Q: The target is a glutaredoxin domain-containing protein from Marchantia polymorpha: MICSKNSENAVVVYSKSWCPYCGRVKSLFRELGVEFLLIELDNLVEEQEVQEALRRLTRQSTVPNIFIGGKHIGGCDDTMDLHRRGQLMPLLTAAGAKISKS

The starting nanobody, numbered sequentially along its chain, is: QVQLQESGGGLVQAGDSLRLSCAASGRISSDNIMGWFRQAPGKEREFVAASGYNTYYADSVKGRFTISRNNAKNTVYLQMNSLKPEDTAVYYCVAVRLFRGSSSGSVRARFYWGQGTQVTVSS

The two are predicted to dock like this:
């Protein structure tokens, strides 16, 4: 149920454990102290179902696939662009994300 | 092009309730994040509550404060119950617009802040 996870958690990262771009996003959030729900798709029995639901919902078939405040942000490049513009942390805060290194 | 105006602040006793309102002018969709921050004297601005797909609350206000929206009026509300002296602060309304720029795939945010409304809770 991707809709409930996206709405119940301020930050959701759909990932595959082997993916370098997913690793970069996870490392960024961990460096910033951002708490997030991690869903490793390759560890799920329902992997294909979740991937197809994400594709239909977002028109993105790739990982990482990131939601903040229930809104689809995009992938690794989108997250890094927000960070470079100085917008990632204010967005996370406004979405109610827990940040433990502040 | 979005302007936010808070109202409803005031001086109350501990245990009282207040309801803050924030009216937005300009284009705000139901998809935008709207919320409340507060700043007590000598402290940094801190998150209170937000309304996006769902609602989110700071731990310090959970169970006492309720955020709600009337999208027809472009208004967000903060119902504050069981107020404590620690809730004394200037309360700021915020709206966040997410959009994609002209380059495909780039997500950007635009932040709009109100001027703030004072809430003072005496013991």
């Amino acid at each position: 149920m991707i809709c409930s996870k996206n709405s119940e958690n301020a930050v959701v990262v759909y990932s595959k454990s082997w993916c370098p771009y997913c690793g970069r996003v996870k490392s960024l959030f961990r460096e910033l102290g951002v708490e997030f729900l991690l869903i490793e798709l390759d560890n799920l029995v329902e992997e294909q179902e979740v991937q197809e639901a994400l594709r239909r919902l977002t028109r993105q078939s790739t990982v990482p696939n990131i939601f903040i405040g229930g809104k689809h942000i995009g992938g690794c490049d989108d997250t890094m662009d927000l960070h470079r513009r100085g917008q990632l942390m204010p967005l996370l805060t406004a979405a109610g994300a827990k940040i433990s290194k502040s | 092009q979005v302007q936010l105006q808070e109202s409803g602040g005031g001086l109350v006793q501990a245990g009282d309730s207040l309801r803050l309102s924030c009216a937005a002018s300009g284009r705000i969709s139901s998809d935008n994040i709207m919320g409340w921050f507060r700043q007590a004297p000598g402290k940094e601005r801190e998150f209170v509550a937000a309304s996006g797909y769902n609602t989110y609350y700071a731990d310090s206000v959970k169970g006492r404060f309720t955020i709600s929206r009337n999208n027809a009026k472009n208004t967000v509300y903060l119902q504050m119950n069981s107020l404590k002296p620690e809730d004394t602060a200037v309360y700021y309304c915020v709206a966040v617009r997410l959009f994609r720029g002209s380059s495909s795939g780039s997500v950007r945010a635009r932040f709009y802040w109100g001027q703030g409304t004072q809430v003072t809770v005496s013991s």

A: All structures and binding outcomes here come from computation, not measurement.

Q: Binder Y53, in CDR2, rests against target S7 and G70. Does Y53G improve recognition of the target?

A: Yes, predicted recognition improves, and this variant becomes the reference. G53 only grazes target G69 and K71. Binder S30 and I33 gain contacts with K71, and V107 with target L82, while binder D31 loses its K71 salt bridge and Y56 leaves target A95. Removing the ring may let the binder settle more comfortably.

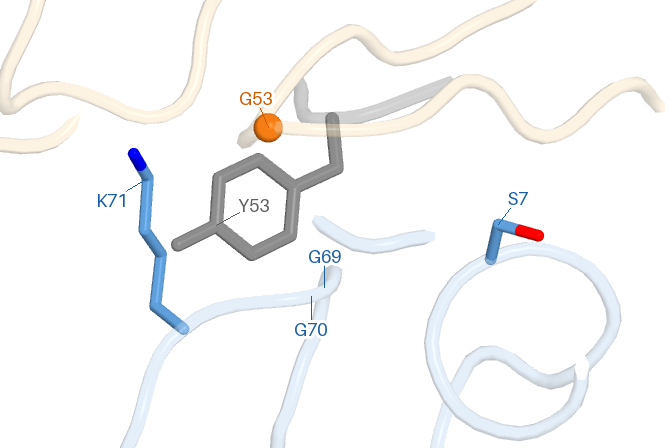
Y53G near target S7, G69, G70 and K71, with the old side chain gray, the new residue orange and target residues blue. Throughout, dashed lines are the polar contacts of just the one model drawn; the discussion ignores those that don't recur across predictions.

Q: Binder L98, in CDR3, contacts target K71 and L91. Is it true that L98A binds more poorly than the reference?

A: Yes, predicted binding is far worse. No reliable pose emerges, so the new contacts are unknown. Alanine probably leaves a gap where leucine supplies nonpolar packing.

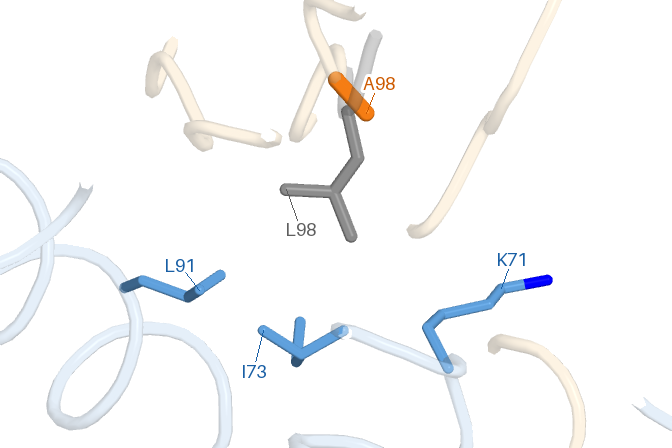
L98A laid onto the reference pose, beside target K71, I73 and L91.

Q: Binder V107, in CDR3, lies against target I73 and L82. Would V107M be preferred over the reference?

A: Yes, it is predicted to bind better and is carried forward. M107 keeps both contacts and adds target D78. The longer, flexible side chain plausibly fits better between strand and helix.

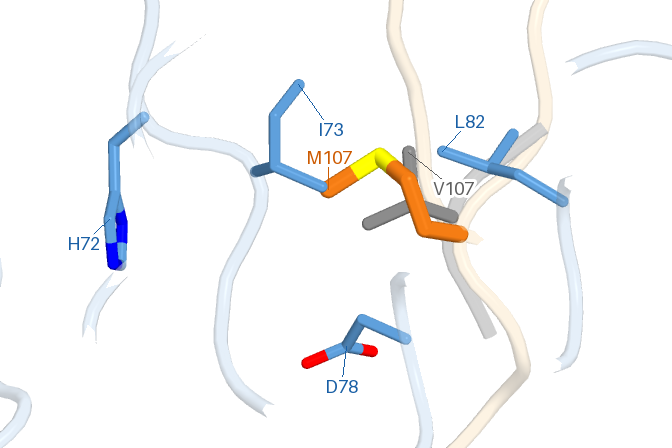
V107M with target H72, I73, D78 and L82.

Q: In this reference, binder G53 forms a backbone-to-backbone hydrogen bond with target G69. True or false: G53Q would favor binding.

A: False; it is predicted to disfavor binding. Q53 meets target G70 and loses the G69 bond. Binder D31 regains its K71 salt bridge, while S106 stops packing against target D81. A side chain here may hinder close approach to the target loop.

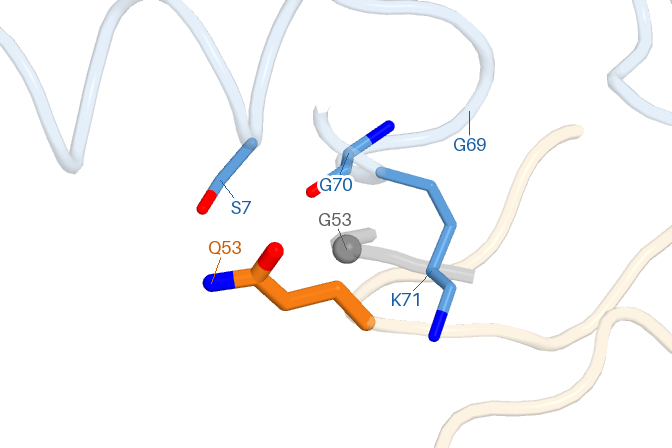
G53Q with target S7, G69, G70 and K71.

Q: Does G53V, replacing that same G69-bonded glycine, make a better or a worse binder?

A: A worse one, by prediction. V53 touches target S7 and G70 without the backbone bond. Binder D31 and Y56 gain contacts, but I33 loses target K71. Branched valine probably fits poorly so near the loop.

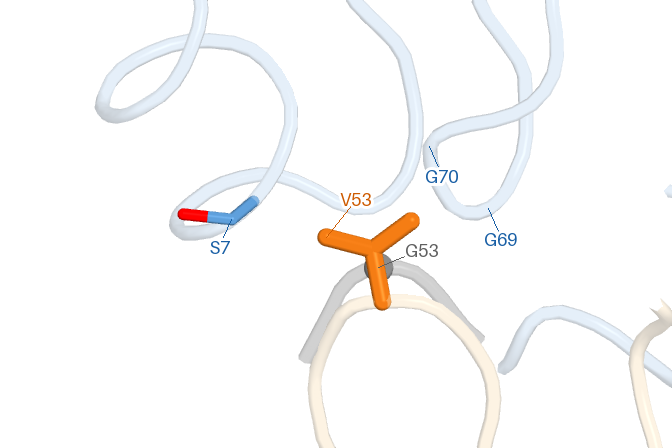
G53V beside target S7, G69 and G70.

Q: Binder G105, in CDR3, only brushes target D78. Does G105T improve recognition?

A: No; predicted recognition is about the same, so the reference stays. T105 also only skims D78, although binder F111 gains contact with target Q87. The position seems peripheral.

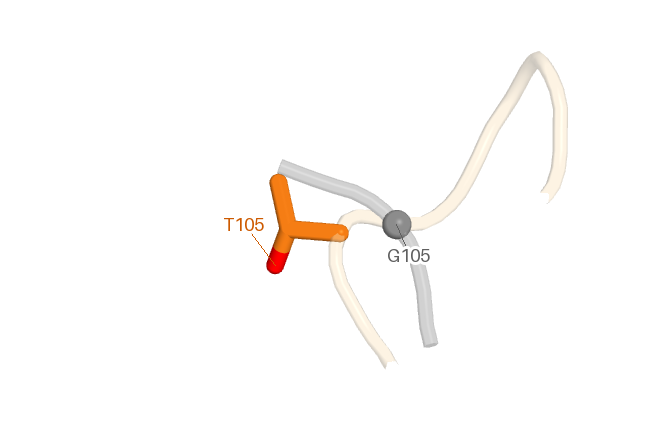
G105T, with no target residue near enough to draw.

Q: Binder I33, in CDR1, sits against target K71 and A95. Does I33F bind more poorly, as my colleague thinks?

A: Yes, it is expected to. F33 keeps K71 and reaches target G69 and L91, but leaves A95. The rigid ring may suit this space less well than compact isoleucine.

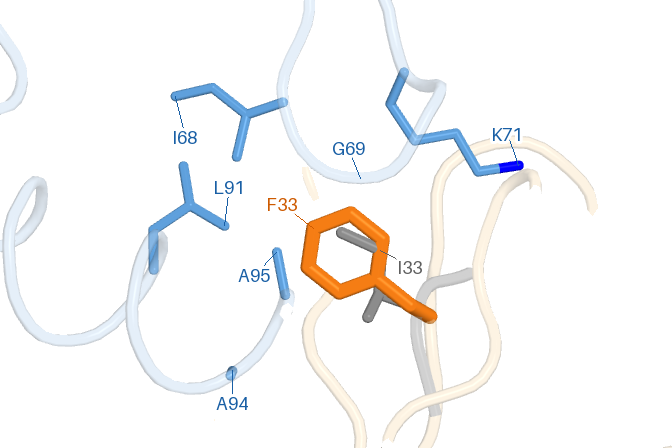
I33F among target I68, G69, K71, L91, A94 and A95.

Q: Binder L98 now nestles against target K71, I73 and L91. Would L98F be preferred for engaging the target?

A: No, the reference is predicted to bind far better. The variant cannot be placed with confidence. Since both alanine and phenylalanine fare badly, this site probably needs leucine's size and shape as well as its hydrophobicity.

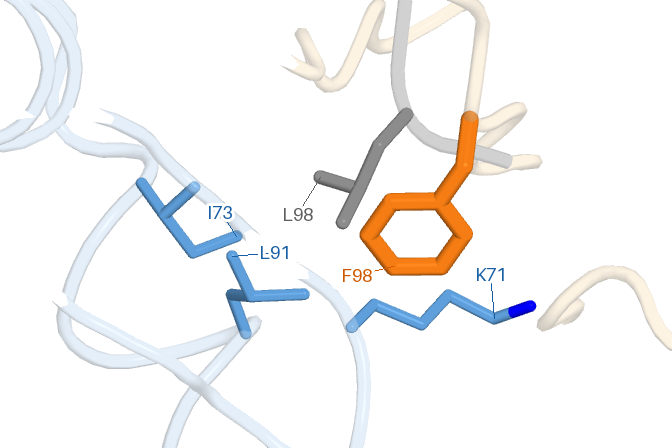
L98F with target K71, I73 and L91.

Q: Binder N32, in CDR1, has only glancing contact with target K71. True or false: N32T would favor binding.

A: False; computed binding is comparable, and the mutation is not kept. T32 is just as marginal to K71, so probably neither side chain contributes much.

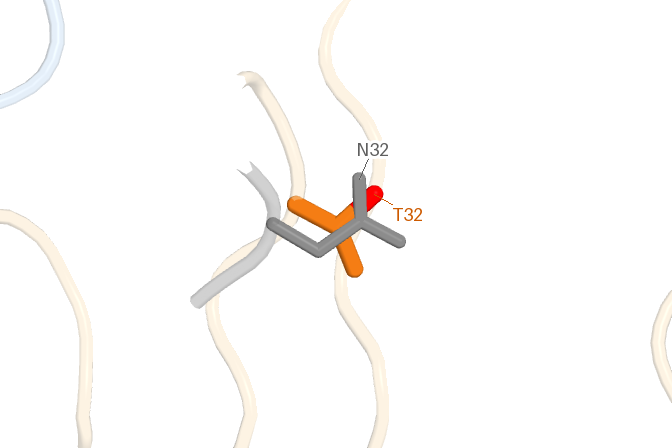
N32T, with no target residue within drawing range.

Q: Does I33M, changing the binder isoleucine that contacts target K71 and A95, give a better or a worse binder?

A: A worse binder, in the model. M33 retains A95 but loses K71. Phenylalanine loses the opposite partner, suggesting that isoleucine's branched shape fits this spot better than either replacement.

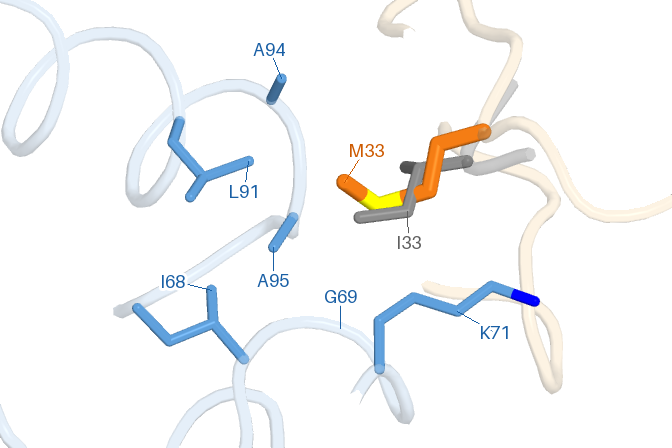
I33M among target I68, G69, K71, L91, A94 and A95.

Q: Binder G53 still has its backbone bond to target G69. Does G53D confer improved recognition?

A: No, predicted recognition worsens. D53 touches target G70 and forms a salt bridge with K71, but the G69 bond disappears, as do hydrogen bonds from binder N54 to target S7 and binder S106 to target D81. The charge pair apparently cannot repay the cost of accommodating a side chain.

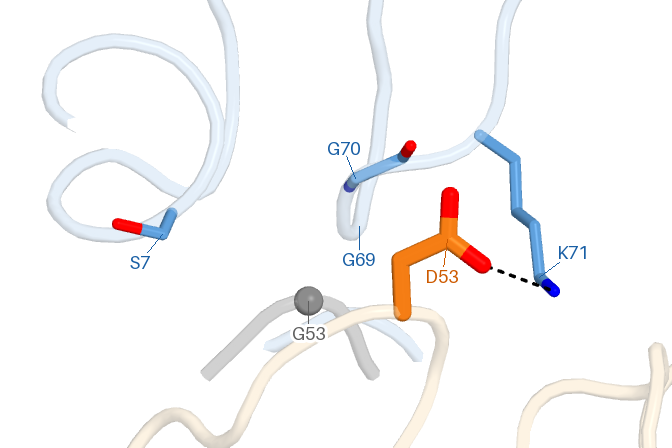
G53D with target S7, G69, G70 and K71.

Q: Binder N54, in CDR2, leans on target S7 and hydrogen-bonds to its backbone. Is it true that N54G binds more poorly?

A: No, it is predicted to bind far more strongly and becomes the reference. G54 scarcely reaches target S7 and G69. However, binder F47 gains packing with target A94 and A95, and binder Y56 bonds to the backbone of target N6, while binder I33 leaves A95. A second glycine may let CDR2 bend so that other residues seat better.

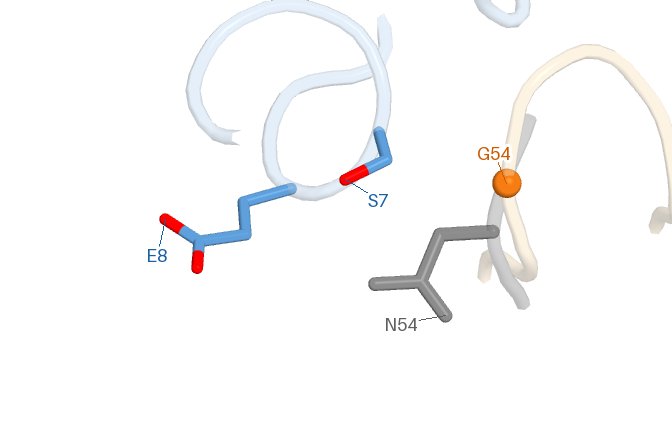
N54G beside target S7 and E8.

Q: Binder Y56, in CDR2, hydrogen-bonds to the backbones of target N6 and G70 and lies across S7, N9, A10 and G69. Would Y56F be preferred?

A: No; neither is predicted to bind better, so tyrosine stays. F56 loses the hydrogen bonds but keeps the packing and adds target E8. The ring seems to matter more than the hydroxyl.

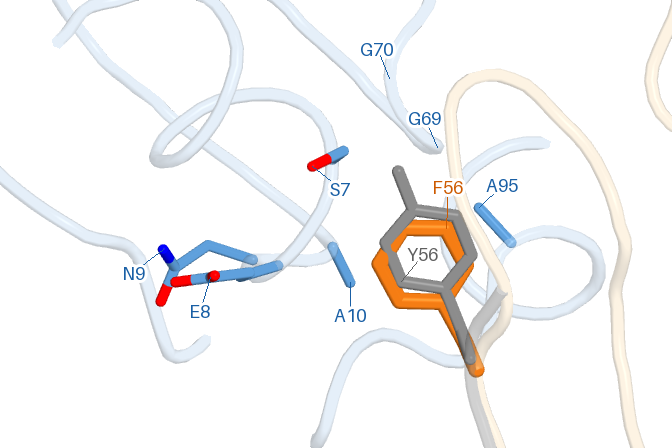
Y56F with target S7, E8, N9, A10, G69, G70 and A95.

Q: G53Y restores the binder's original tyrosine in place of the glycine bonded to target G69. True or false: with G54 alongside, this would favor binding.

A: False; modelled binding weakens. Y53 contacts target C3, N6, S7 and G70 and even keeps the G69 bond. Binder D31 gains a backbone bond to target K71, while M107 loses one to target D78. Losing the G69 bond therefore cannot explain every setback at this position; glycine's small size or backbone freedom is a likelier common thread.

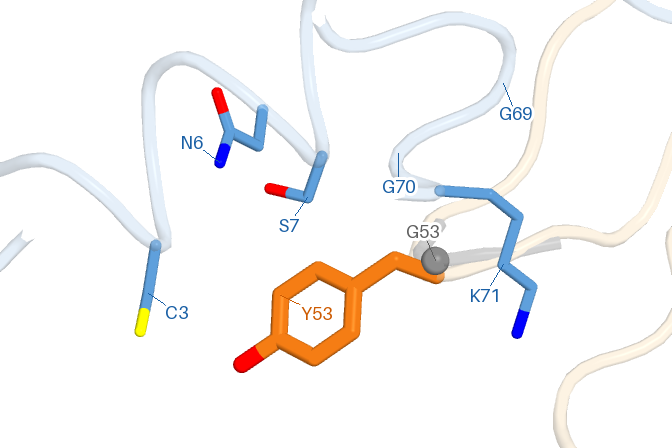
G53Y with target C3, N6, S7, G69, G70 and K71.

Q: Binder S106, in CDR3, touches and hydrogen-bonds to target D81. Does S106A make a better or a worse binder?

A: Neither; predicted binding stays comparable, and serine remains. A106 still touches D81 without the bond. Binder M107 loses its backbone bond to target D78, and A109 its packing against target Q87. The contacts do not explain why these losses cost so little.

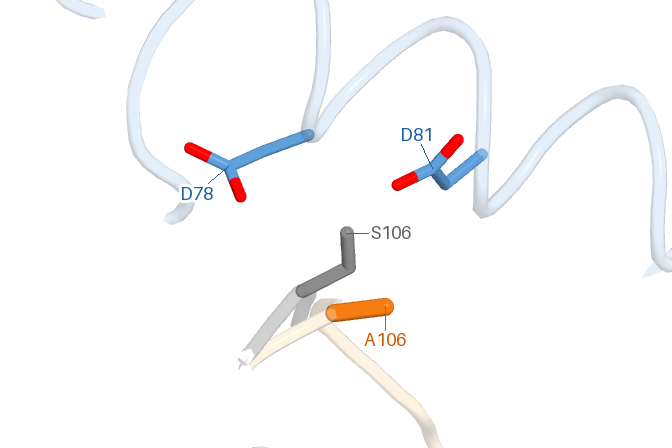
S106A beside target D78 and D81.

Q: Binder S30, in CDR1, bonds through its backbone to target K71. Does S30E improve recognition?

A: No; computed recognition is essentially unchanged, and the reference stands. E30 keeps that bond but forms no salt bridge, and binder S106 loses packing with target D81. A backbone contact presumably depends little on the side chain.

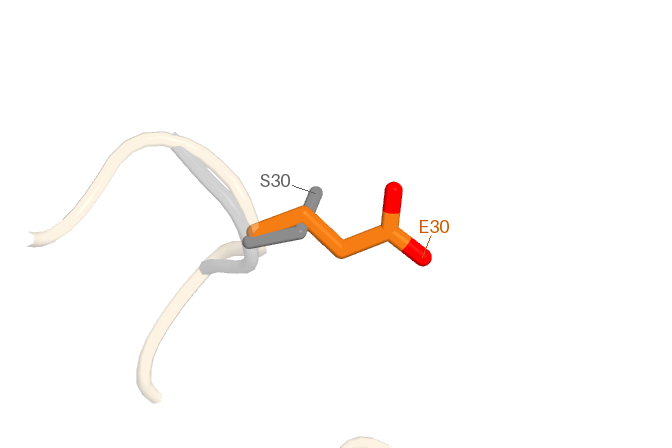
S30E, with no target residue close enough to show.

Q: Which design is best overall?

A: Y53G+N54G+V107M, which has a confidently modelled interface and is predicted to bind far better than the start: QVQLQESGGGLVQAGDSLRLSCAASGRISSDNIMGWFRQAPGKEREFVAASGGGTYYADSVKGRFTISRNNAKNTVYLQMNSLKPEDTAVYYCVAVRLFRGSSSGSMRARFYWGQGTQVTVSS

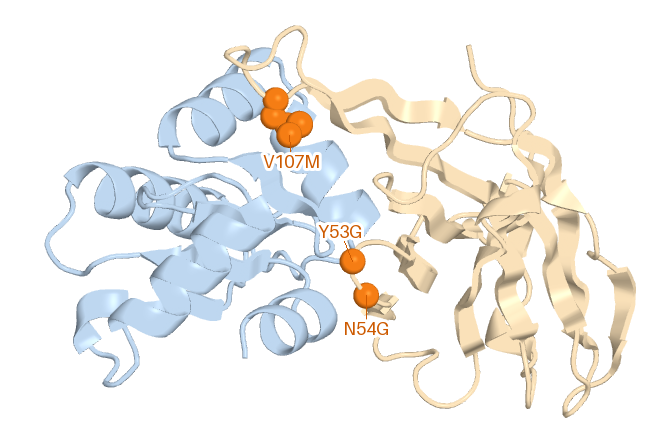
The final complex, with the target pale blue, the binder pale orange and the Y53G, N54G and V107M sites as orange spheres.

Q: What does this target want from a binder?

A: The predictions favor glycine at binder positions 53 and 54, beside target S7 and the G69 loop, and well-fitted nonpolar side chains elsewhere: leucine at 98 against target K71, I73 and L91, isoleucine at 33 against K71, and methionine at 107 against I73 and D78. Either tyrosine or phenylalanine serves at 56.

Binder F37, F47 and F111 also cover the target helix from P90 to A95, while binder R100 and D59 form salt bridges with target D78 and K98, respectively, though no variant tests these positions.

The predictions argue against alanine or phenylalanine at binder position 98, phenylalanine or methionine at 33, and every side chain tried at 53, even those adding contacts. The mutations at 30, 32, 105 and 106 make little predicted difference.